# Tuning a minibinder against a Borreliaceae metallo-beta-lactamase domain protein

Target sequence: MKLKNFILGDIRTNSYVIYSEDLLIRDAIIIDIGQHPIKLIDFLENENLLPKKLFLTHTHFDHIAGLPLLLKRYKDIKVYVHKEEFKGFFSSKHNLSYLIGDDGFCLKEDIGFDYEFVCDGDLVEFLDTKIEIFFVPGHSPGSISYRVEDMFFSGDVLFKGSIGRTDFFHSDYDVLCSSLKKIDRVIKNGYKIYPGHGFPTNIEKERNLNLSFIKAISQ

Starting binder, 89 residues: GFDFSFLKDLKNKKNFKKIVKNQKELLKKKEKQLGIEPDEEIFEKLENSDPDEFLKLLAEYRGKLMGKQGIDVDQFESKQEFLEFIFIY

The target is a metallo-beta-lactamase domain-containing protein from Borreliaceae, possibly just one domain of it. The site is mostly loops. It includes the target's Asp10 to Arg12, Gln35, Phe61 and Ala65, a stretch from Tyr98 to Phe105, and a mix of aromatic, polar and charged residues from Phe159 to Tyr173.

Every structure and every effect described here comes from computer prediction, and none is measured. Each round makes one or more replacements in the incumbent, the best binder so far.

## Round 1: F2G, I19E and Y89N

These replacements remove three hydrophobic binder side chains: Phe2 in helix 1, Ile19 in helix 2 and the terminal Tyr89. The starting design has no reliable placement on the target, so their contacts are unknown. Modeling suggests that the trio loosens binding. The variant cannot be placed reliably either, which leaves the cause open, and it is dropped.

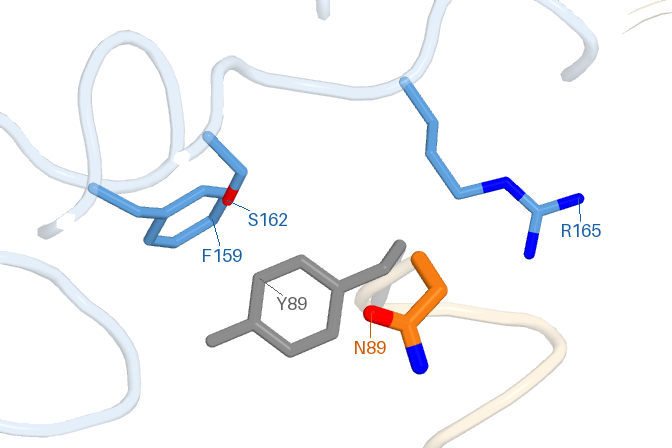
Y89N with target Phe159, Ser162 and Arg165; in close-ups the old side chain is gray, the new one orange and target residues blue. Only one of the repeated predictions is pictured each time, with dashes for its possible hydrogen bonds; only those that persist from model to model count as bonds in the text.

## Round 2: F2A

Binder Phe2, still without known partners, is cut back to alanine. With this replacement, the binder is predicted to bind about equally well. Ala2 only grazes target Gln35 and Phe105, and the starting design remains the incumbent.

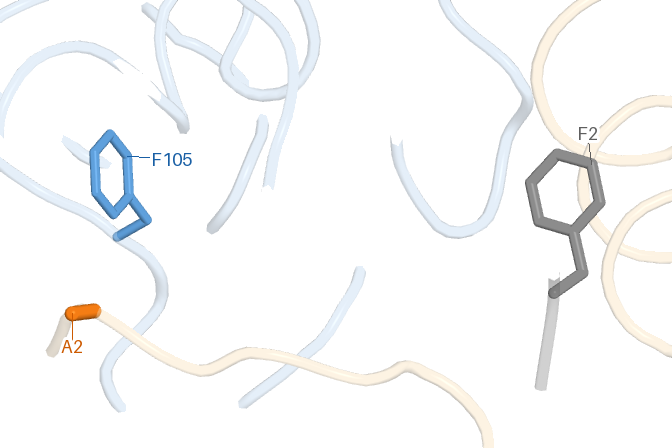
F2A beside target Phe105, with the old binder superimposed on the new pose.

## Round 3: G1L, F6Y and Y89F

The binder gains a leucine at its N-terminus and a hydroxyl on Phe6 in helix 1, while Tyr89 loses its hydroxyl. None of the old residues has dependable contacts. The computed call is worse. The binding arrangement stays uncertain and offers no explanation, and the set is discarded.

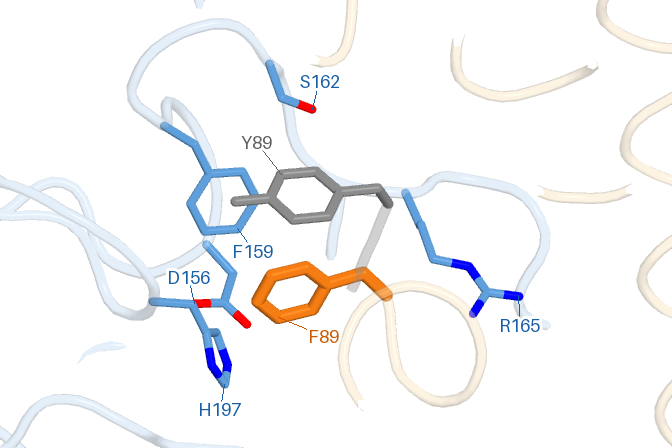
Y89F with target Asp156, Phe159, Ser162, Arg165 and His197.

## Round 4: F6Y

Binder Phe6, its contacts still undefined, now becomes tyrosine on its own. The prediction suggests essentially unchanged binding, again without a trustworthy placement. That hints that round 3's loss involves the other replacements or the combination. Phe6 stays.

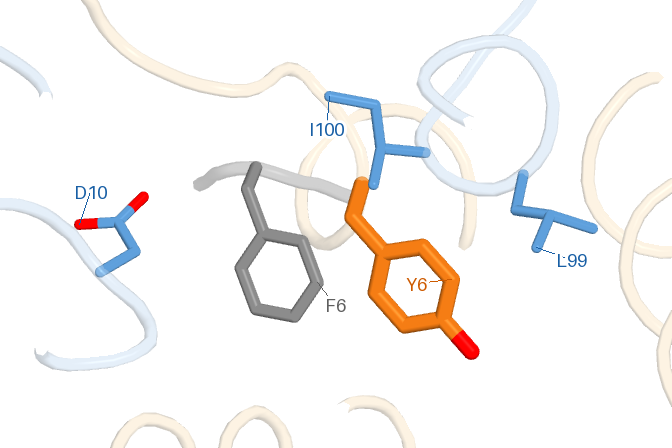
F6Y with target Asp10, Leu99 and Ile100.

## Round 5: K30L

Binder Lys30 in helix 2, which has no assignable partner, trades its long, charged side chain for leucine. With K30L, the binder is expected to bind far better. The model now settles on a placement, although Leu30 itself just brushes target Asp167.

So light a contact does not explain the gain. Leucine favors helices and hydrophobic packing, so it may steady the binder's own structure. K30L joins the incumbent.

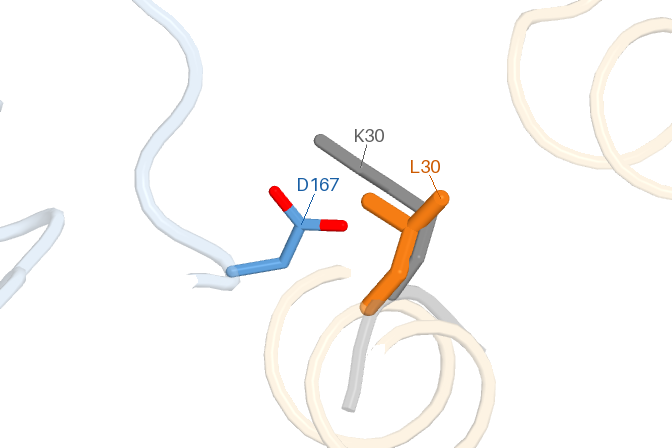
K30L beside target Asp167.

## Round 6: D3F

Binder Asp3 in helix 1, in marginal contact with target Gln35, becomes phenylalanine. The predicted call is better, and D3F is kept.

The binder shifts on the target. Phe3 rests against target Asp10 and Ile11, binder Phe2 also meets Ile11, and the backbones of binder Phe2, Phe3 and Phe4 all hydrogen-bond to Asp10. Binder Lys29 loses its packing against target Phe168. Removing a negative charge near the acidic Asp10 while adding nonpolar surface plausibly lets this helix end settle in.

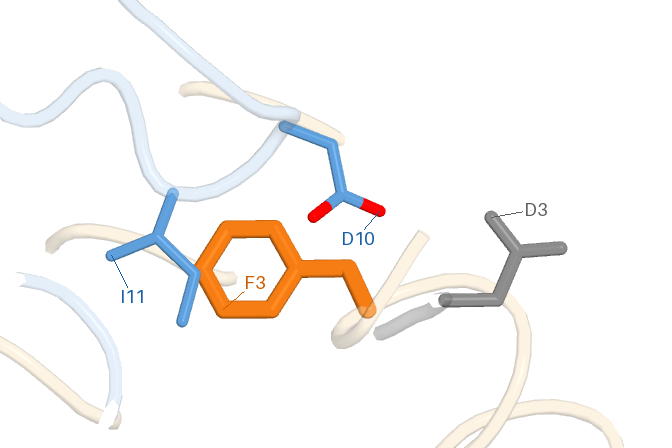
D3F with target Asp10 and Ile11, the old binder overlaid on the new pose.

## Round 7: F2A

Alanine again replaces binder Phe2. In this incumbent, the ring sits among target Ile11, Gln35, Phe61, Ala65, Ile100 and Phe105. The modeled complex suggests that F2A greatly loosens binding, so Phe2 stays.

Ala2 keeps the backbone bond to target Asp10 but packs against only Phe61 and Ile100, and binder Phe4 loses its own bond to Asp10. The contrast with round 2 is useful: the ring probably matters now because the binder has a settled position that gives it a pocket to fill.

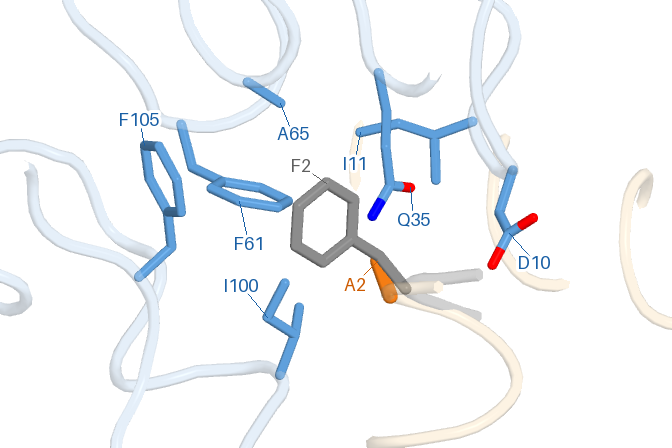
F2A among target Asp10, Ile11, Gln35, Phe61, Ala65, Ile100 and Phe105.

## Round 8: F2L

Leucine, hydrophobic but smaller and not flat, takes the place of binder Phe2 in the same pocket. With F2L, the binder is predicted to bind worse, and the incumbent stands.

Leu2 lies against target Asp10, Phe61 and Ile100 but misses Ile11, Gln35, Ala65 and Phe105. The penalty is smaller than alanine's, consistent with a partly filled pocket.

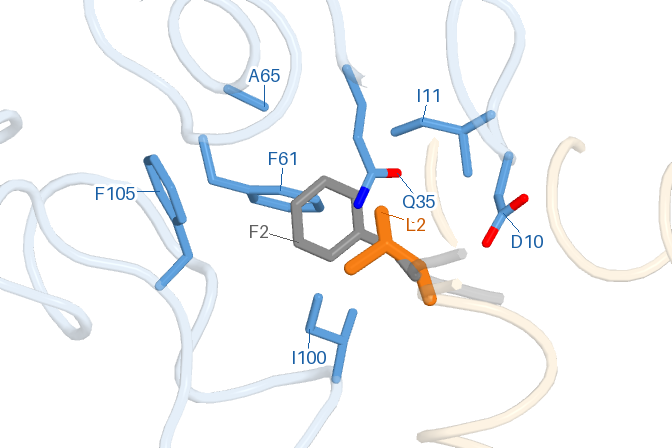
F2L with target residues including Asp10, Phe61, Ile100 and Phe105.

## Round 9: R62M

Binder Arg62 in helix 4 forms a salt bridge with target Asp167 and lies against target Arg165 despite their like charges. Methionine keeps much of its length without the charge. The computed call is far worse.

The variant has no dependable placement and is rejected. A long nonpolar chain apparently cannot stand in for arginine's charged, hydrogen-bonding tip.

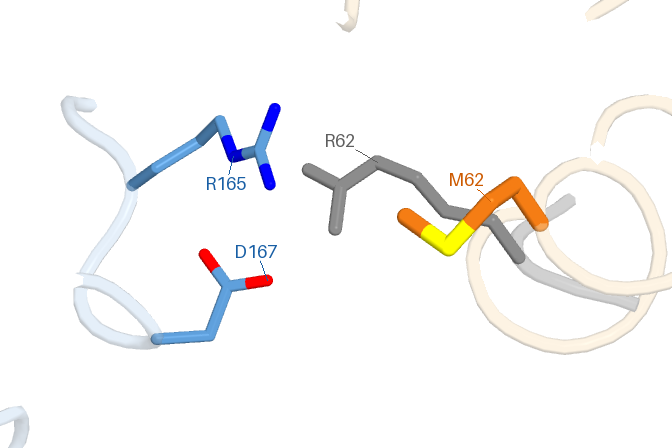
R62M with target Arg165 and Asp167, the variant superimposed on the earlier design's pose.

## Round 10: S5A, D9E and Q80K

In binder helix 1, Ser5 skims target Ile100 and Asp9 hydrogen-bonds to the backbone of target Asp102. In helix 5, Gln80 bonds to the backbone of target Asp10 and leans on target Arg12. Modeling suggests that replacing them with alanine, glutamate and lysine leaves binding about the same.

Ala5 still skims Ile100, Glu9 packs against target Gly101, and Lys80 hardly reaches Asp10. The two lost hydrogen bonds may be worth little, or gains and losses may cancel. None of the three is kept.

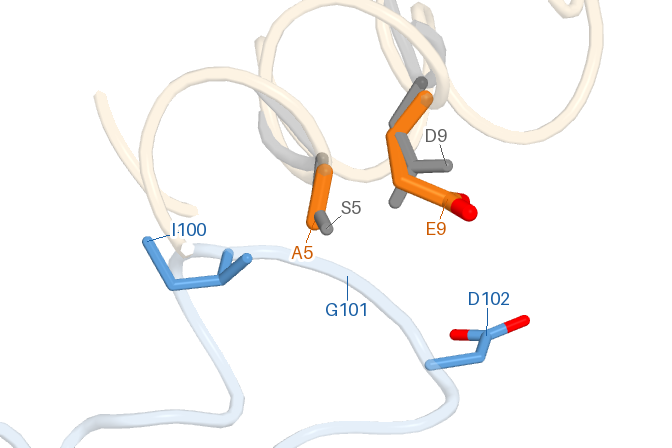
D9E and S5A with target Ile100, Gly101 and Asp102.

## Round 11: F3S

Binder Phe3, which covers target Asp10 and Ile11 and bonds to Asp10 through its backbone, becomes a small, polar serine. With F3S, the binder is expected to bind far worse, so Phe3 stays.

Ser3 only grazes target Asp10 and Gln35, and binder positions 2 and 3 both lose their backbone bonds to Asp10. Since serine is uncharged too, round 6's gain probably reflects more than charge removal. The ring seems to hold the backbone in bonding position.

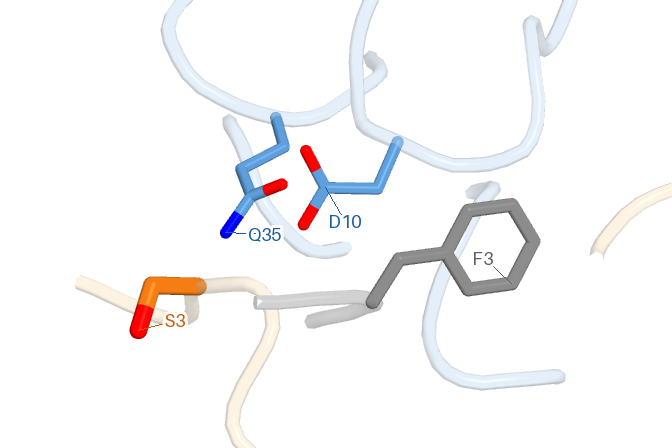
F3S with target Asp10 and Gln35, the old binder overlaid on the new pose.

## Round 12: R62Q

Glutamine offers a shorter, neutral hydrogen-bonding side chain where binder Arg62 meets target Arg165 and Asp167. The predicted call is far worse, and it is rejected.

Gln62 scarcely reaches either residue, and the backbone of binder Phe87 loses its hydrogen bond to Arg165. Polarity without arginine's reach and charge appears insufficient.

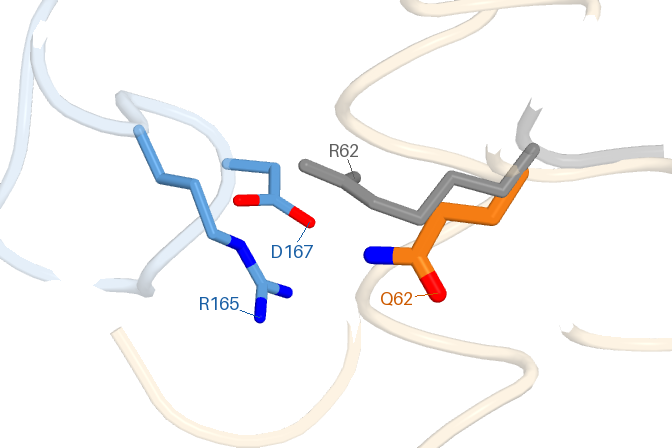
R62Q beside target Arg165 and Asp167.

## Round 13: N22D, Q33A and F87L

In binder helix 2, Asn22 rests on target Tyr98, while Gln33 hydrogen-bonds to target Thr166 and touches Tyr173. Binder Phe87 in helix 5 packs against target Ile100 and bonds through its backbone to target Arg165. The model suggests that the three replacements together sharply loosen binding, and they are dropped.

No reliable placement survives. The added negative charge, the deleted amide and the lost ring could each contribute, and this round cannot separate them.

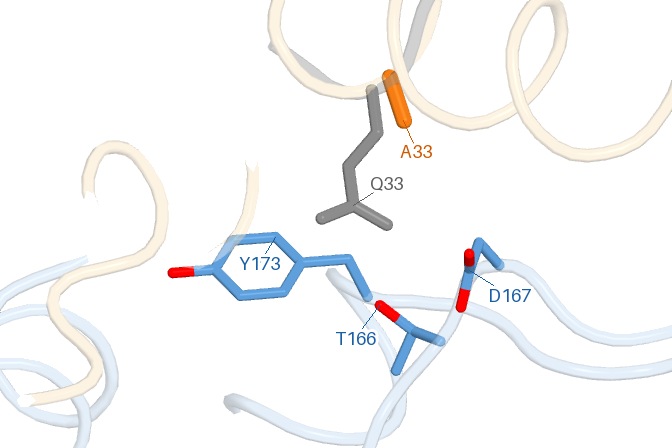
Q33A with target Thr166, Asp167 and Tyr173, the variant overlaid on the earlier design's pose.

## Round 14: F2W, F6N and Y89W

Tryptophan replaces both binder Phe2 in its pocket and binder Tyr89, which lies on target Phe159. Binder Phe6, against target Ile100, becomes asparagine. With these replacements, the binder is predicted to bind far worse, so the incumbent holds.

Trp2 keeps part of the pocket but loses target Ile11, Ala65 and the backbone bond to Asp10. Asn6 has no lasting contact, while Trp89 adds target Ser162 and His197. Crowding at position 2 or lost packing at position 6 could be responsible, but neither is isolated.

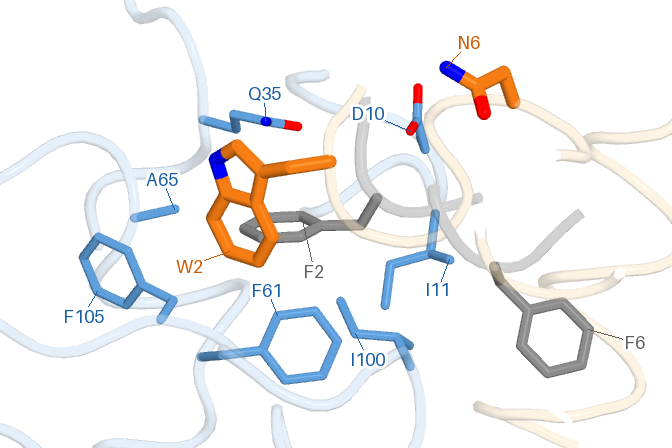
F2W and F6N with target residues including Asp10, Ile11, Phe61 and Ile100.

## Round 15: S5K, D9N and D72N

Binder Ser5, lightly touching target Ile100, becomes lysine. Two binder aspartates become asparagine: Asp9, bonded to the backbone of target Asp102, and Asp72, in a loop with no persistent target contact. The computed call is better, and all three enter the incumbent.

Lys5 packs against target Ile100 and forms a salt bridge with Asp102. Asn9 hydrogen-bonds to Asp102 and the Ile100 backbone and lies against target Gly101. Binder Asn15 and Ile19 also gain packing on this stretch. A more positive binder surface plausibly suits the acidic Asp102, though no single replacement can take the credit.

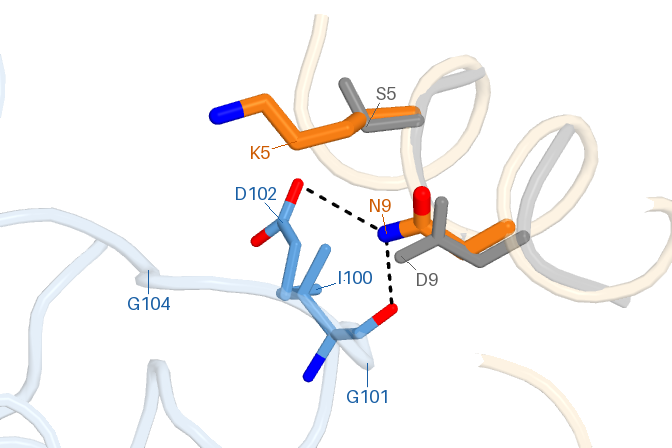
D9N and S5K with target Ile100, Gly101, Asp102 and Gly104.

## Round 16: K29Y

Binder Lys29 in helix 2 now runs along target Asp167 and Phe168 and hydrogen-bonds to the backbones of Phe168 and Ser171. The modeled complex suggests that tyrosine here greatly loosens binding, so Lys29 stays.

Tyr29 instead meets target Phe169 and bonds to the backbone of target His170, while binder Gln33 loses its bond to target Thr166. Lysine's flexible chain and amine probably fit this loop's backbone carbonyls in a way that a rigid ring cannot.

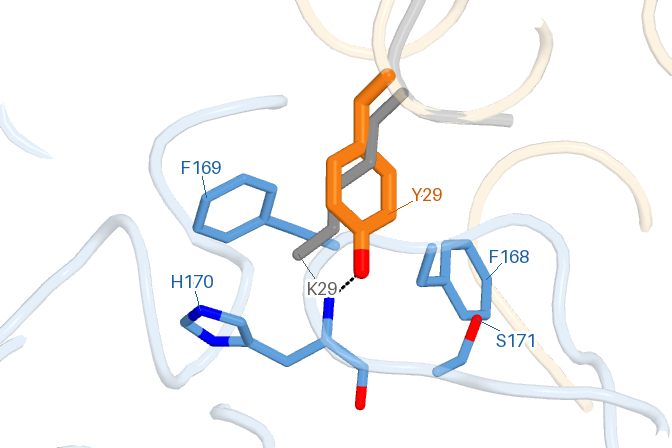
K29Y with target Phe168, Phe169, His170 and Ser171, the old binder superimposed on the new pose.

## Round 17: R62T

Short, branched threonine replaces binder Arg62, which in this incumbent still lies against target Arg165 but shows no salt bridge to Asp167. With R62T, the binder is expected to bind far worse, and Arg62 is retained.

Thr62 makes no consistent target contact, and binder Phe87 again loses its backbone bond to Arg165. The salt bridge alone is therefore unlikely to explain arginine's value. It may also help arrange the neighboring contacts.

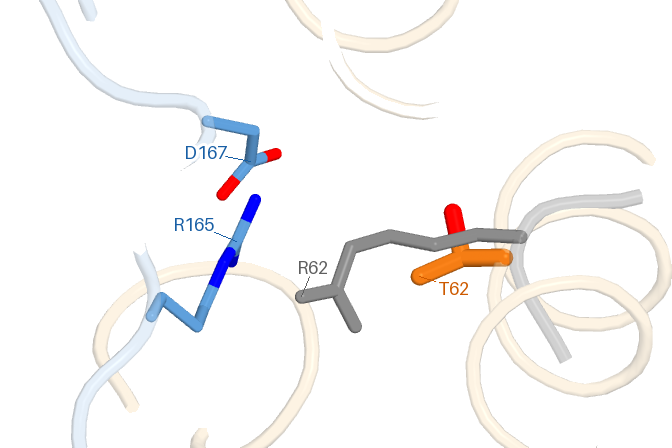
R62T with target Arg165 and Asp167.

## Round 18: F2V

Valine replaces binder Phe2, whose ring now contacts target Ile11, Gln35, Phe61, Ala65 and Phe105. The predicted call is worse, and the incumbent is unchanged.

Val2 keeps the backbone bond to target Asp10 and touches Ile11, Phe61 and Ile100, but binder Phe4 loses its bond to Asp10. Like alanine and leucine, valine misses target Gln35, Ala65 and Phe105, which again points to an underfilled pocket.

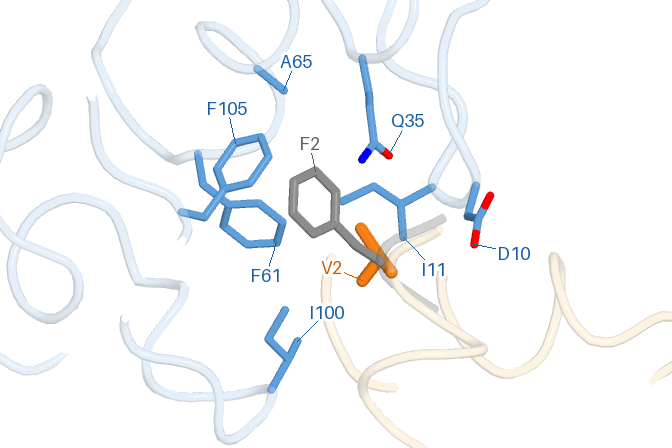
F2V among target Asp10, Ile11, Gln35, Phe61, Ala65, Ile100 and Phe105.

## What this target wants from a binder

The best design is the incumbent from round 15, carrying D3F, S5K, D9N, K30L and D72N. It is predicted to bind far better than the start, with a confidently modeled interface.

Final sequence: GFFFKFLKNLKNKKNFKKIVKNQKELLKKLEKQLGIEPDEEIFEKLENSDPDEFLKLLAEYRGKLMGKQGINVDQFESKQEFLEFIFIY

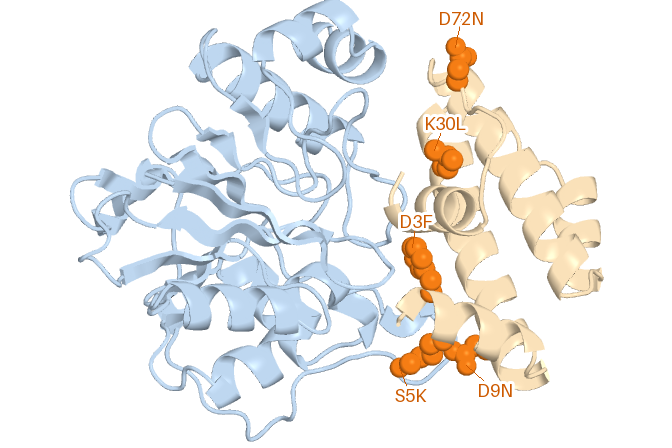
The whole final complex, with the target pale blue, the binder pale orange and side chains that differ from the start as orange spheres.

The predictions favor phenylalanine at binder positions 2 and 3. One ring fills the pocket around target Phe61, and the other covers target Asp10 and Ile11, apparently helping the binder's backbone bond to Asp10. Along the target loop from Arg165 to Ser171, they favor long, positively charged side chains at binder Lys29 and Arg62. Leucine is strongly preferred over lysine at binder position 30, probably for an indirect reason.

Near target Asp102, the favored binder has Lys5 and a neutral Asn9, supported only as a set with Asn72. Binder Phe6, Asn22, Gln33 and Phe87 also make contacts, though their individual worth is unresolved.

The predictions argue against shrinking Phe2, putting a small polar or acidic residue at position 3, placing tyrosine at position 29, or trading Arg62 for a neutral side chain, even though it sits beside a target arginine.